Engineer: An arginine on a loop stands out in this otherwise helical site on the histidine triad domain protein from Lautropia. The target sequence is: MTDTRPLEAPDCPLCHPAGEDVLWQDERLRVIHVGTEAGQPAYFRVIWQQHLPEMTDLSDADRLYLWRVLSVLEDGVRLHFRPAKVNLASFGNQVPHLHWHIIGRWPSDPQFPGSVWSPVLRPADSEEHRAVAERVSAALPAFRSWLAGALSA

The starting design, an 84-residue minibinder, is: SDKELAKEVDEILEESDKVLVKTVKKKKLTKEQRERIEKLIKRLEELLKEYEESKIKSPEKEASLSNMKTYIKLFKKILERSKQ

Predicted structure:
């Protein structure tokens, strides 16, 4: 890679993170829990450490590694939180630093069946969705331990 | 049998979800709700022990064990809160 792009960008929030809940990381990437009161309790990101804009900027080996991490994370979300669906997405229009969103989705969540960036259709605090949020929050410590083991193997 | 055990675990997790919806934010529980949670905790503890001791090896088992522990913890908190 003959690369004239900087390894970091001074104003990139993913190069200079603050307050992230990091579940696991190594020298290539980190996995964080994004979860908020906005009704998406099983919302995670996989963030490449180096400031690269696109997945195809990675070597073949690194691209396969990224996909393995995404696959492990999706399996874990399915098994540990039992959502109706998992969404995987990579954008970067505002932050052109390679990252993926991994989001467990329930019909009770505020935007289902739309993406989490679509209009809100129902409250985050319905009886059904509060139970989802509470269960996911309570399961998160065990999920963190499981994830670290799964990614270190 | 192991297949029957895994089915019972799936069923108790589903029942636990339904009970959680009705109780997670309640300040006070009815007598019926309290008794149902107490029975669920006992059954979850029995299945947890049996499933841990089984020779089943799967990612599903590991996640189900974690989920049963989570429900036990949540339901015990709900009972304690309701005494106040």
């Amino acid at each position: 890679m003959t690369d004239t792009r900087p390894l970091e960008a001074p104003d990139c929030p993913l190069c200079h993170p603050a307050g992230e809940d990091v579940l696991w990381q190594d020298e290539r990437l980190r996995v964080i829990h994004v979860g908020t009161e906005a009704g998406q309790p099983a919302y995670f990101r996989v963030i490449w450490q180096q400031h690269l804009p696109e997945m195809t900027d990675l070597s073949d080996a690194d691209r396969l590694y990224l996909w393995r991490v995404l696959s492990v994370l999706e399996d874990g979300v399915r098994l540990h939180f039992r959502p109706a669906k998992v969404n995987l997405a990579s954008f970067g229009n505002q932050v052109p630093h390679l990252h993926w969103h991994i989001i467990g989705r329930w019909p009770s969540d505020p935007q289902f069946p739309g993406s989490v960036w679509s209009p809100v259709l129902r409250p985050a605090d319905s009886e059904e969705h509060r139970a989802v949020a509470e269960r996911v929050s309570a399961a998160l410590p065990a999920f963190r331990s499981w994830l670290a083991g799964a990614l270190s193997a | 049998s192991d297949k029957e055990l895994a089915k019972e675990v799936d069923e108790i997790l589903e029942e636990s979800d339904k009970v959680l919806v009705k109780t997670v934010k309640k300040k006070k529980l009815t007598k019926e709700q309290r008794e149902r949670i107490e029975k669920l905790i006992k059954r979850l503890e029995e299945l947890l022990k049996e499933y841990e001791e089984s020779k089943i090896k799967s990612p599903e088992k590991e996640a189900s064990l974690s989920n049963m522990k989570t429900y036990i913890k949540l339901f015990k908190k709900i009972l304690e809160r309701s005494k106040q």

Analyst: That arginine is the target's Arg82, and the binder's Asp17 forms salt bridges with it and with target Arg135. Binder helices 1 and 3 supply most of the interface. All structures and binding outcomes here are computed predictions, with nothing measured at the bench. Each step is compared with the reference, the best design so far.

Engineer: Say what T70L does to the interaction with the target.

Analyst: It is predicted to loosen it severely. Thr70, on binder helix 3, rests against the target's Ala138 and Ala139, and with leucine no reliable bound arrangement emerges. Alanines let a neighbouring helix come close, so the longer side chain probably lacks room.

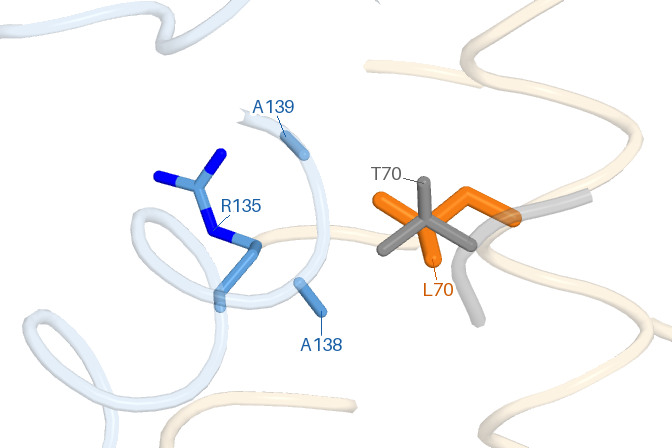
T70L is shown with the old side chain in gray, the new one in orange, and target Arg135, Ala138 and Ala139 in blue. Dashes in these pictures mark polar contacts in a single prediction; the discussion ignores those that don't recur across predictions.

Engineer: Can you tell me whether V21A improves or worsens binding?

Analyst: It worsens predicted binding greatly. Val21, on binder helix 1, lies against target Glu127, Glu128 and Ala131, while the alanine variant has no convincing placement. Even glutamates have nonpolar stems, and alanine may be too short to cover them.

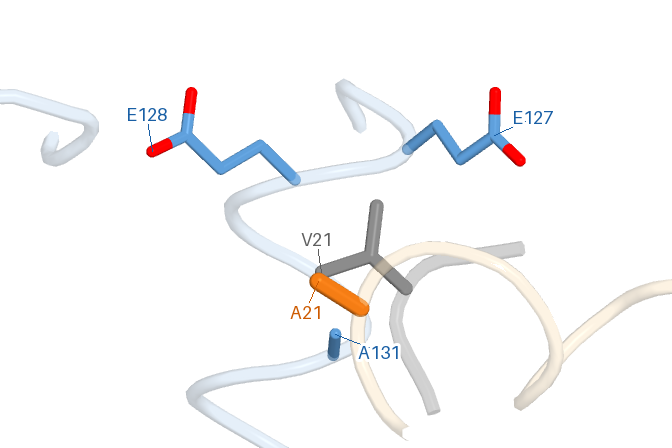
V21A is shown with target Glu127, Glu128 and Ala131.

Engineer: Would Y71D hurt how this binder sticks?

Analyst: Yes, it's predicted to hurt badly. Tyr71, on binder helix 3, hydrogen-bonds to target Arg82 and Arg135 and leans on the latter. An acid sounds suitable beside arginines, yet the complex becomes uncertain. Aspartate may be too short to reach them, and it is also a poor helix former.

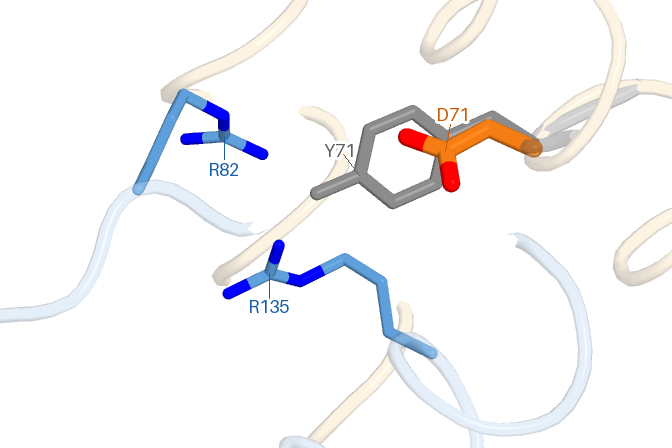
Y71D is laid onto the reference's pose beside target Arg82 and Arg135.

Engineer: Is binding preserved, improved or reduced following P59K?

Analyst: Improved, in the prediction, so this becomes the reference. Pro59, on binder helix 3, only grazes target Leu79. Lysine settles against that leucine and forms a salt bridge with target Asp75. Its hydrocarbon stem and charged tip seem to suit a greasy spot with an acid nearby.

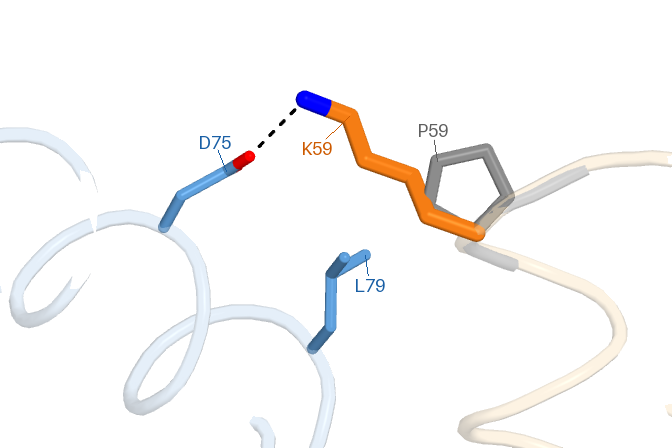
P59K is shown with target Asp75 and Leu79.

Engineer: How does S66H stack up against the reference?

Analyst: Far behind it in predicted binding. Ser66, on binder helix 3, hardly reaches target His80 and Ala142. Histidine presses against both, and binder Glu60 gains contact with target Leu79. These added contacts don't explain the loss, though the ring may be awkward to accommodate.

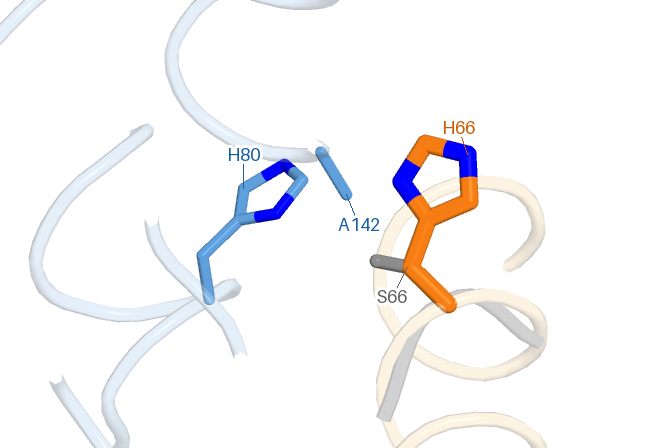
S66H is shown with target His80 and Ala142.

Engineer: What does K25D do to the interaction?

Analyst: Nothing notable; the modelled interaction holds, and the reference stays. Lys25, in the binder loop after helix 1, lies against target Arg130 despite their like charges. Aspartate keeps the contact and makes it a salt bridge. Water may screen these charges enough that the pairing adds little.

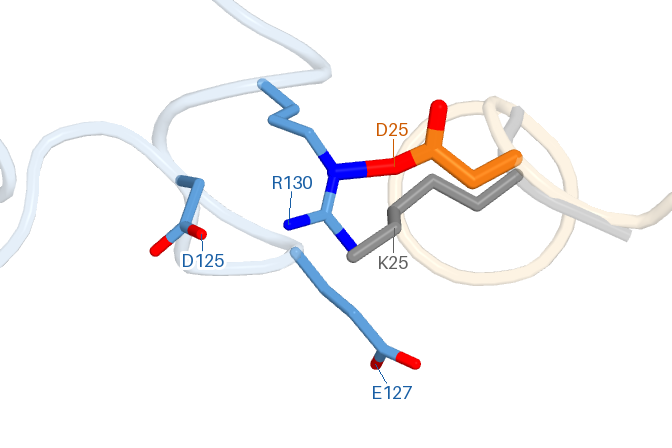
K25D is shown with target Asp125, Glu127 and Arg130.

Engineer: Does L13F improve or worsen binding?

Analyst: It improves predicted binding and is carried forward. Leu13, on binder helix 1, just brushes target Arg82, whereas phenylalanine packs against it. An aromatic ring offers a broad face to arginine's flat, charged end, which plausibly explains the gain. Elsewhere, binder Glu60 picks up contact with target Leu79, and binder Tyr71 loses its hydrogen bond to target Arg135.

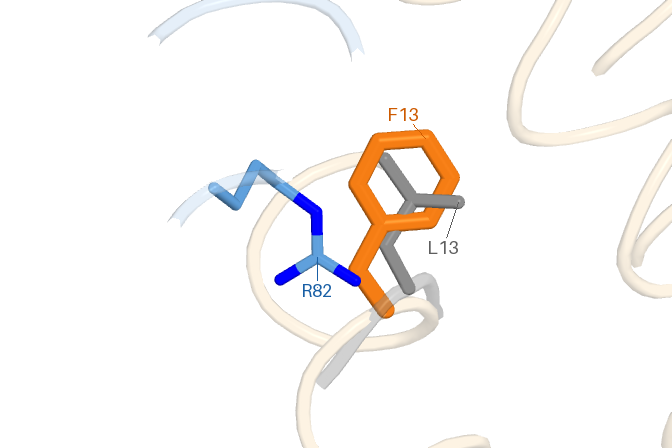
L13F is shown with target Arg82.

Engineer: Would K26N hurt the binder's hold?

Analyst: No, the prediction shows no real effect, and the change isn't kept. Lys26, in the binder loop, only skims target Glu127, and asparagine makes no lasting contact with the target. There is apparently little to lose.

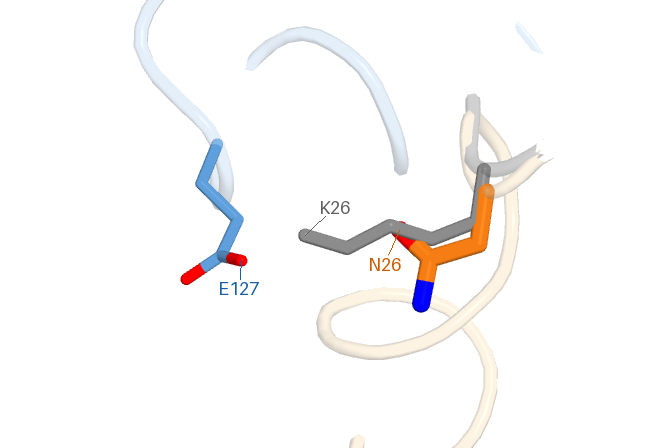
K26N is shown with target Glu127.

Engineer: After K25R, is binding preserved, improved or reduced?

Analyst: Preserved, as modelled, so lysine stays. In the current reference, binder Lys25 touches target Arg130 and forms a salt bridge with target Glu134. Arginine does the same, with its positive charge close to that of target Arg130. The two long, basic side chains look interchangeable here.

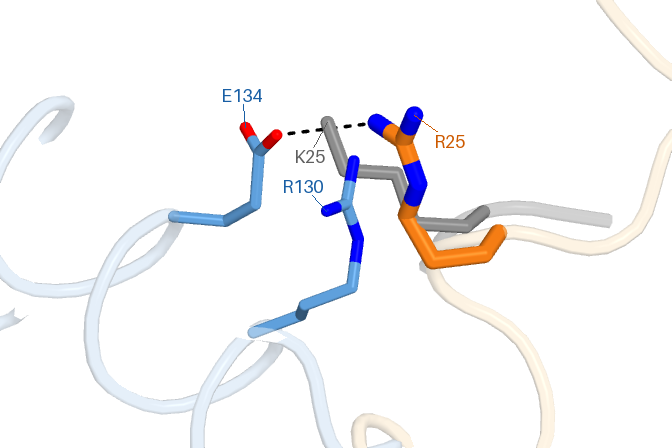
K25R is shown with target Arg130 and Glu134.

Engineer: How does Y71P compare with the reference?

Analyst: It is predicted to fall far behind. Binder Tyr71 hydrogen-bonds to target Arg82 and lies along target Arg135, and the proline variant finds no dependable position. Proline cannot supply that bond and lacks the backbone amide hydrogen a helix needs, so it may also distort helix 3.

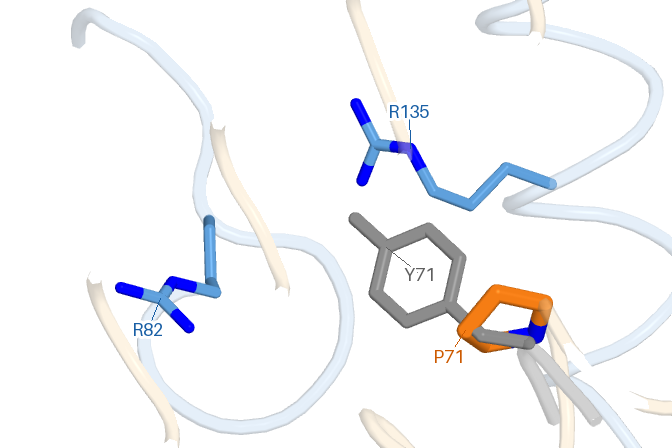
Y71P is shown with target Arg82 and Arg135.

Engineer: Say what R36E does to the interaction.

Analyst: The interaction is expected to hold about as before, leaving the reference unchanged. Position 36 is on binder helix 2, where neither arginine nor glutamate steadily touches the target. That is probably why reversing the charge matters so little.

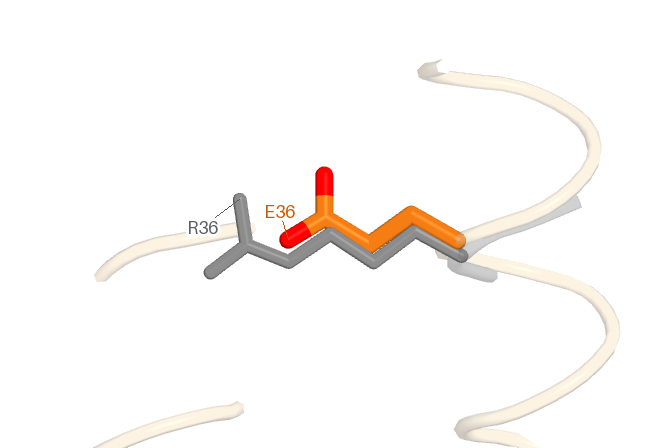
R36E is shown with no target residue close enough to be drawn.

Engineer: Can you tell me whether L20V, K26Y and E62R together improve or worsen binding?

Analyst: They worsen it sharply in the prediction. In the reference, binder Leu20 on helix 1 covers target Ala131, binder Lys26 grazes target Glu127, and binder Glu62 on helix 3 meets target Trp146. The variant cannot be placed with confidence. Valine's shorter reach could matter, but no single change can be blamed.

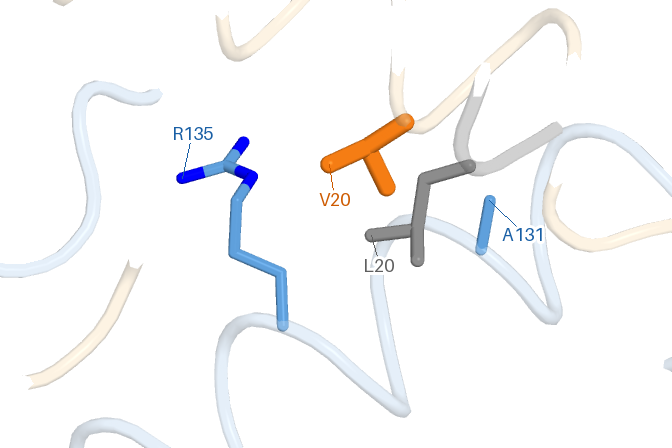
L20V is shown with target Ala131 and Arg135.

Engineer: Would A63N, N67I and T70I hurt how the binder sticks?

Analyst: Yes, they're predicted to hurt a great deal, leaving no trustworthy complex. Along binder helix 3, Ala63 nestles against target Leu79 and His80, Asn67 hydrogen-bonds to the backbone of target Leu79, and Thr70 meets target Ala138 and Ala139. Isoleucine's side chain cannot make that hydrogen bond, and the other changes add bulk at close quarters. Any of these might contribute.

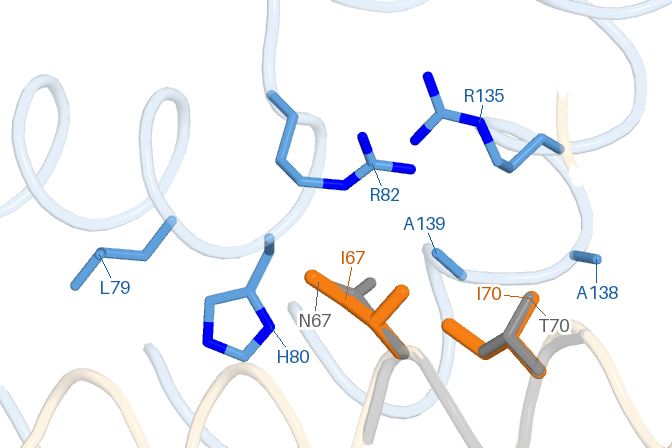
T70I and N67I are laid onto the reference's pose beside target Leu79, His80, Arg82, Arg135, Ala138 and Ala139.

Engineer: Is binding preserved, improved or reduced following F13Q, D17T and L74F?

Analyst: Greatly reduced, by prediction, with the binder's position left unresolved. The binder gives up Phe13's ring against target Arg82 and Asp17's salt bridges to target Arg82 and Arg135. Its Leu74, which sits on helix 3 against target Arg135 and Ala138, also becomes bulkier. Stripping the arginines of partners is a plausible cause, though the effects can't be separated.

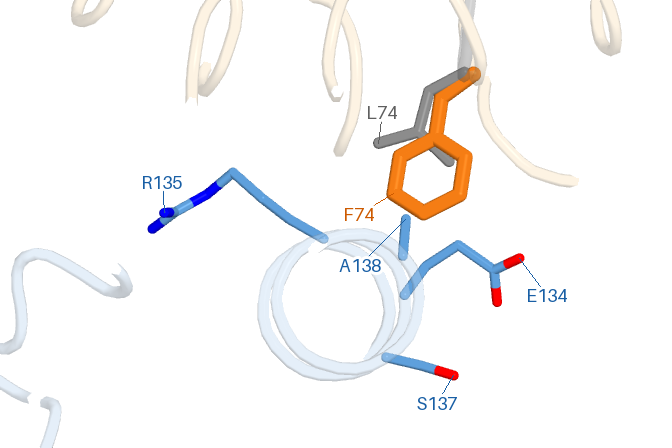
L74F is laid onto the reference's pose beside target Glu134, Arg135, Ser137 and Ala138.

Engineer: How does the variant with K59V, A63N and N67S stack up?

Analyst: Far behind the reference in computed binding, and without a credible docking arrangement. Valine cannot keep binder Lys59's salt bridge to target Asp75, and serine may not reach the backbone of target Leu79 as binder Asn67 does. A63N could crowd target Leu79 and His80, but it never appears alone, so its role remains a suspicion.

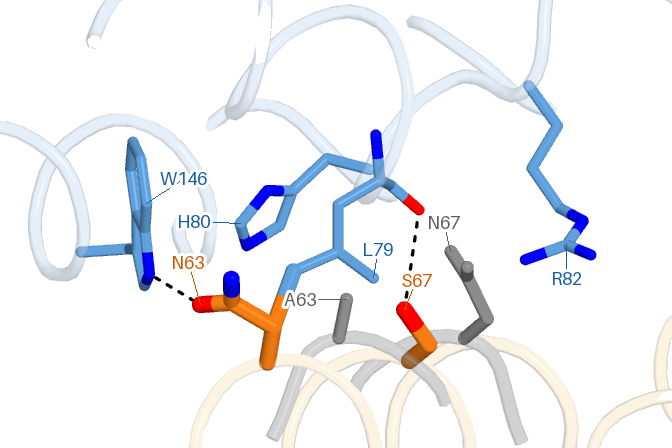
A63N and N67S are shown with target Leu79, His80, Arg82 and Trp146.

Engineer: What do K25D, K55G and T70V do to the interaction?

Analyst: They are predicted to tighten it, and all three enter the reference. Binder Asp25 forms a salt bridge with target Arg130, replacing lysine's bridge to target Glu134. Binder loop position 55 has no steady target contact before or after. Binder Val70 keeps threonine's contacts with target Ala138 and Ala139, while binder Glu60 comes away from target Leu79.

Valine is about threonine's size but nonpolar, so it may suit those alanines without leucine's extra length. Still, K25D alone looks neutral in an earlier design and neither other change is isolated, so the credit belongs to the set.

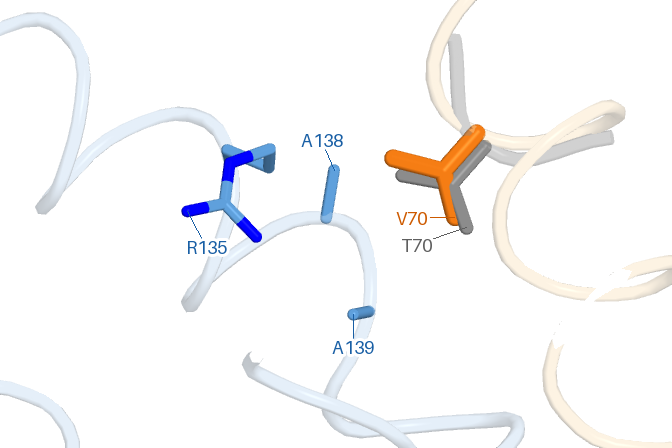
T70V is shown with target Arg135, Ala138 and Ala139.

Engineer: Does Y71E improve or worsen binding?

Analyst: Neither; it looks neutral in the prediction, and tyrosine stays. Binder Tyr71's hydrogen bond to target Arg82 and packing against target Arg135 give way to a salt bridge with Arg82. Binder Asn67 gains contact with target His80, and binder Leu74 shifts from target Arg135 and Ala138 to Glu134. Glutamate may reach where aspartate cannot, although the surrounding design also differs from that in the Y71D step.

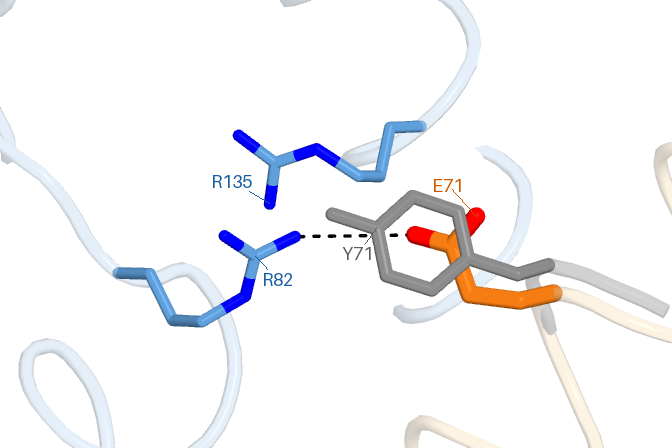
Y71E is shown with target Arg82 and Arg135.

Engineer: Would E62Y hurt the binder's hold?

Analyst: No, it is expected to have no real effect, and it isn't adopted. In this reference, Glu62 on binder helix 3 makes only glancing contact with target Trp146. Tyrosine lies against both that residue and target His80. The contacts don't explain why this extra aromatic packing brings no benefit.

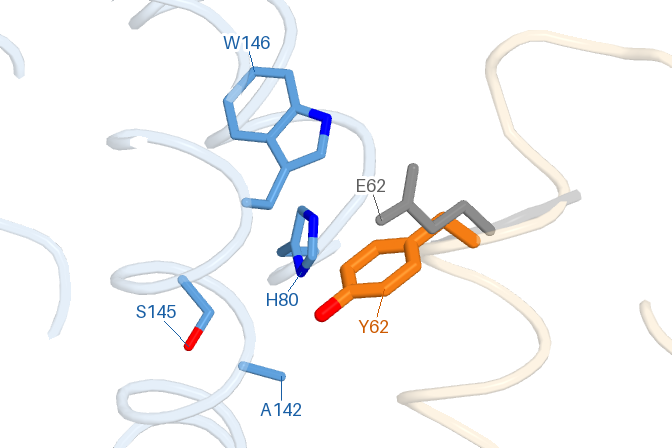
E62Y is shown with target His80, Ala142, Ser145 and Trp146.

Engineer: Which design comes out best overall?

Analyst: The one carrying L13F, K25D, K55G, P59K and T70V. It is predicted to bind far better than the start, with a confidently modelled interface. Its sequence is: SDKELAKEVDEIFEESDKVLVKTVDKKKLTKEQRERIEKLIKRLEELLKEYEESGIKSKEKEASLSNMKVYIKLFKKILERSKQ

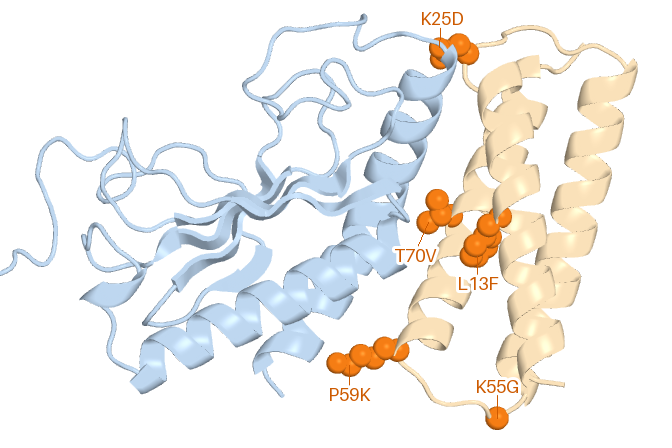
The whole final complex is shown with the target in pale blue, the binder in pale orange, and side chains that differ from the start as orange spheres.

Engineer: What does this target want from a binder?

Analyst: The predictions favor surrounding target Arg82 and Arg135 with aromatic and acidic partners: the binder's Phe13, Asp17 and Tyr71. At binder position 71, a polar tip with enough reach seems to matter, since glutamate also serves while aspartate and proline fare poorly.

They also favor closely fitted nonpolar side chains along the target helix bearing Ala131, Ala138 and Ala139, supplied by binder Leu20, Val21, Val24, Val70 and Leu74. Near target Leu79 and His80, the favored binder keeps a small Ala63 and Ser66 and a hydrogen-bonding Asn67. Lysine is preferred to proline at binder position 59, though its salt bridge is not among the final design's main contacts. Binder position 25 tolerates either charge, with aspartate pairing with target Arg130 in the best design.

On the binder, the predictions argue against shrinking Val21 to alanine, or placing leucine at 70 or histidine at 66. Matching a side chain to the available space appears to matter more than simply adding contacts.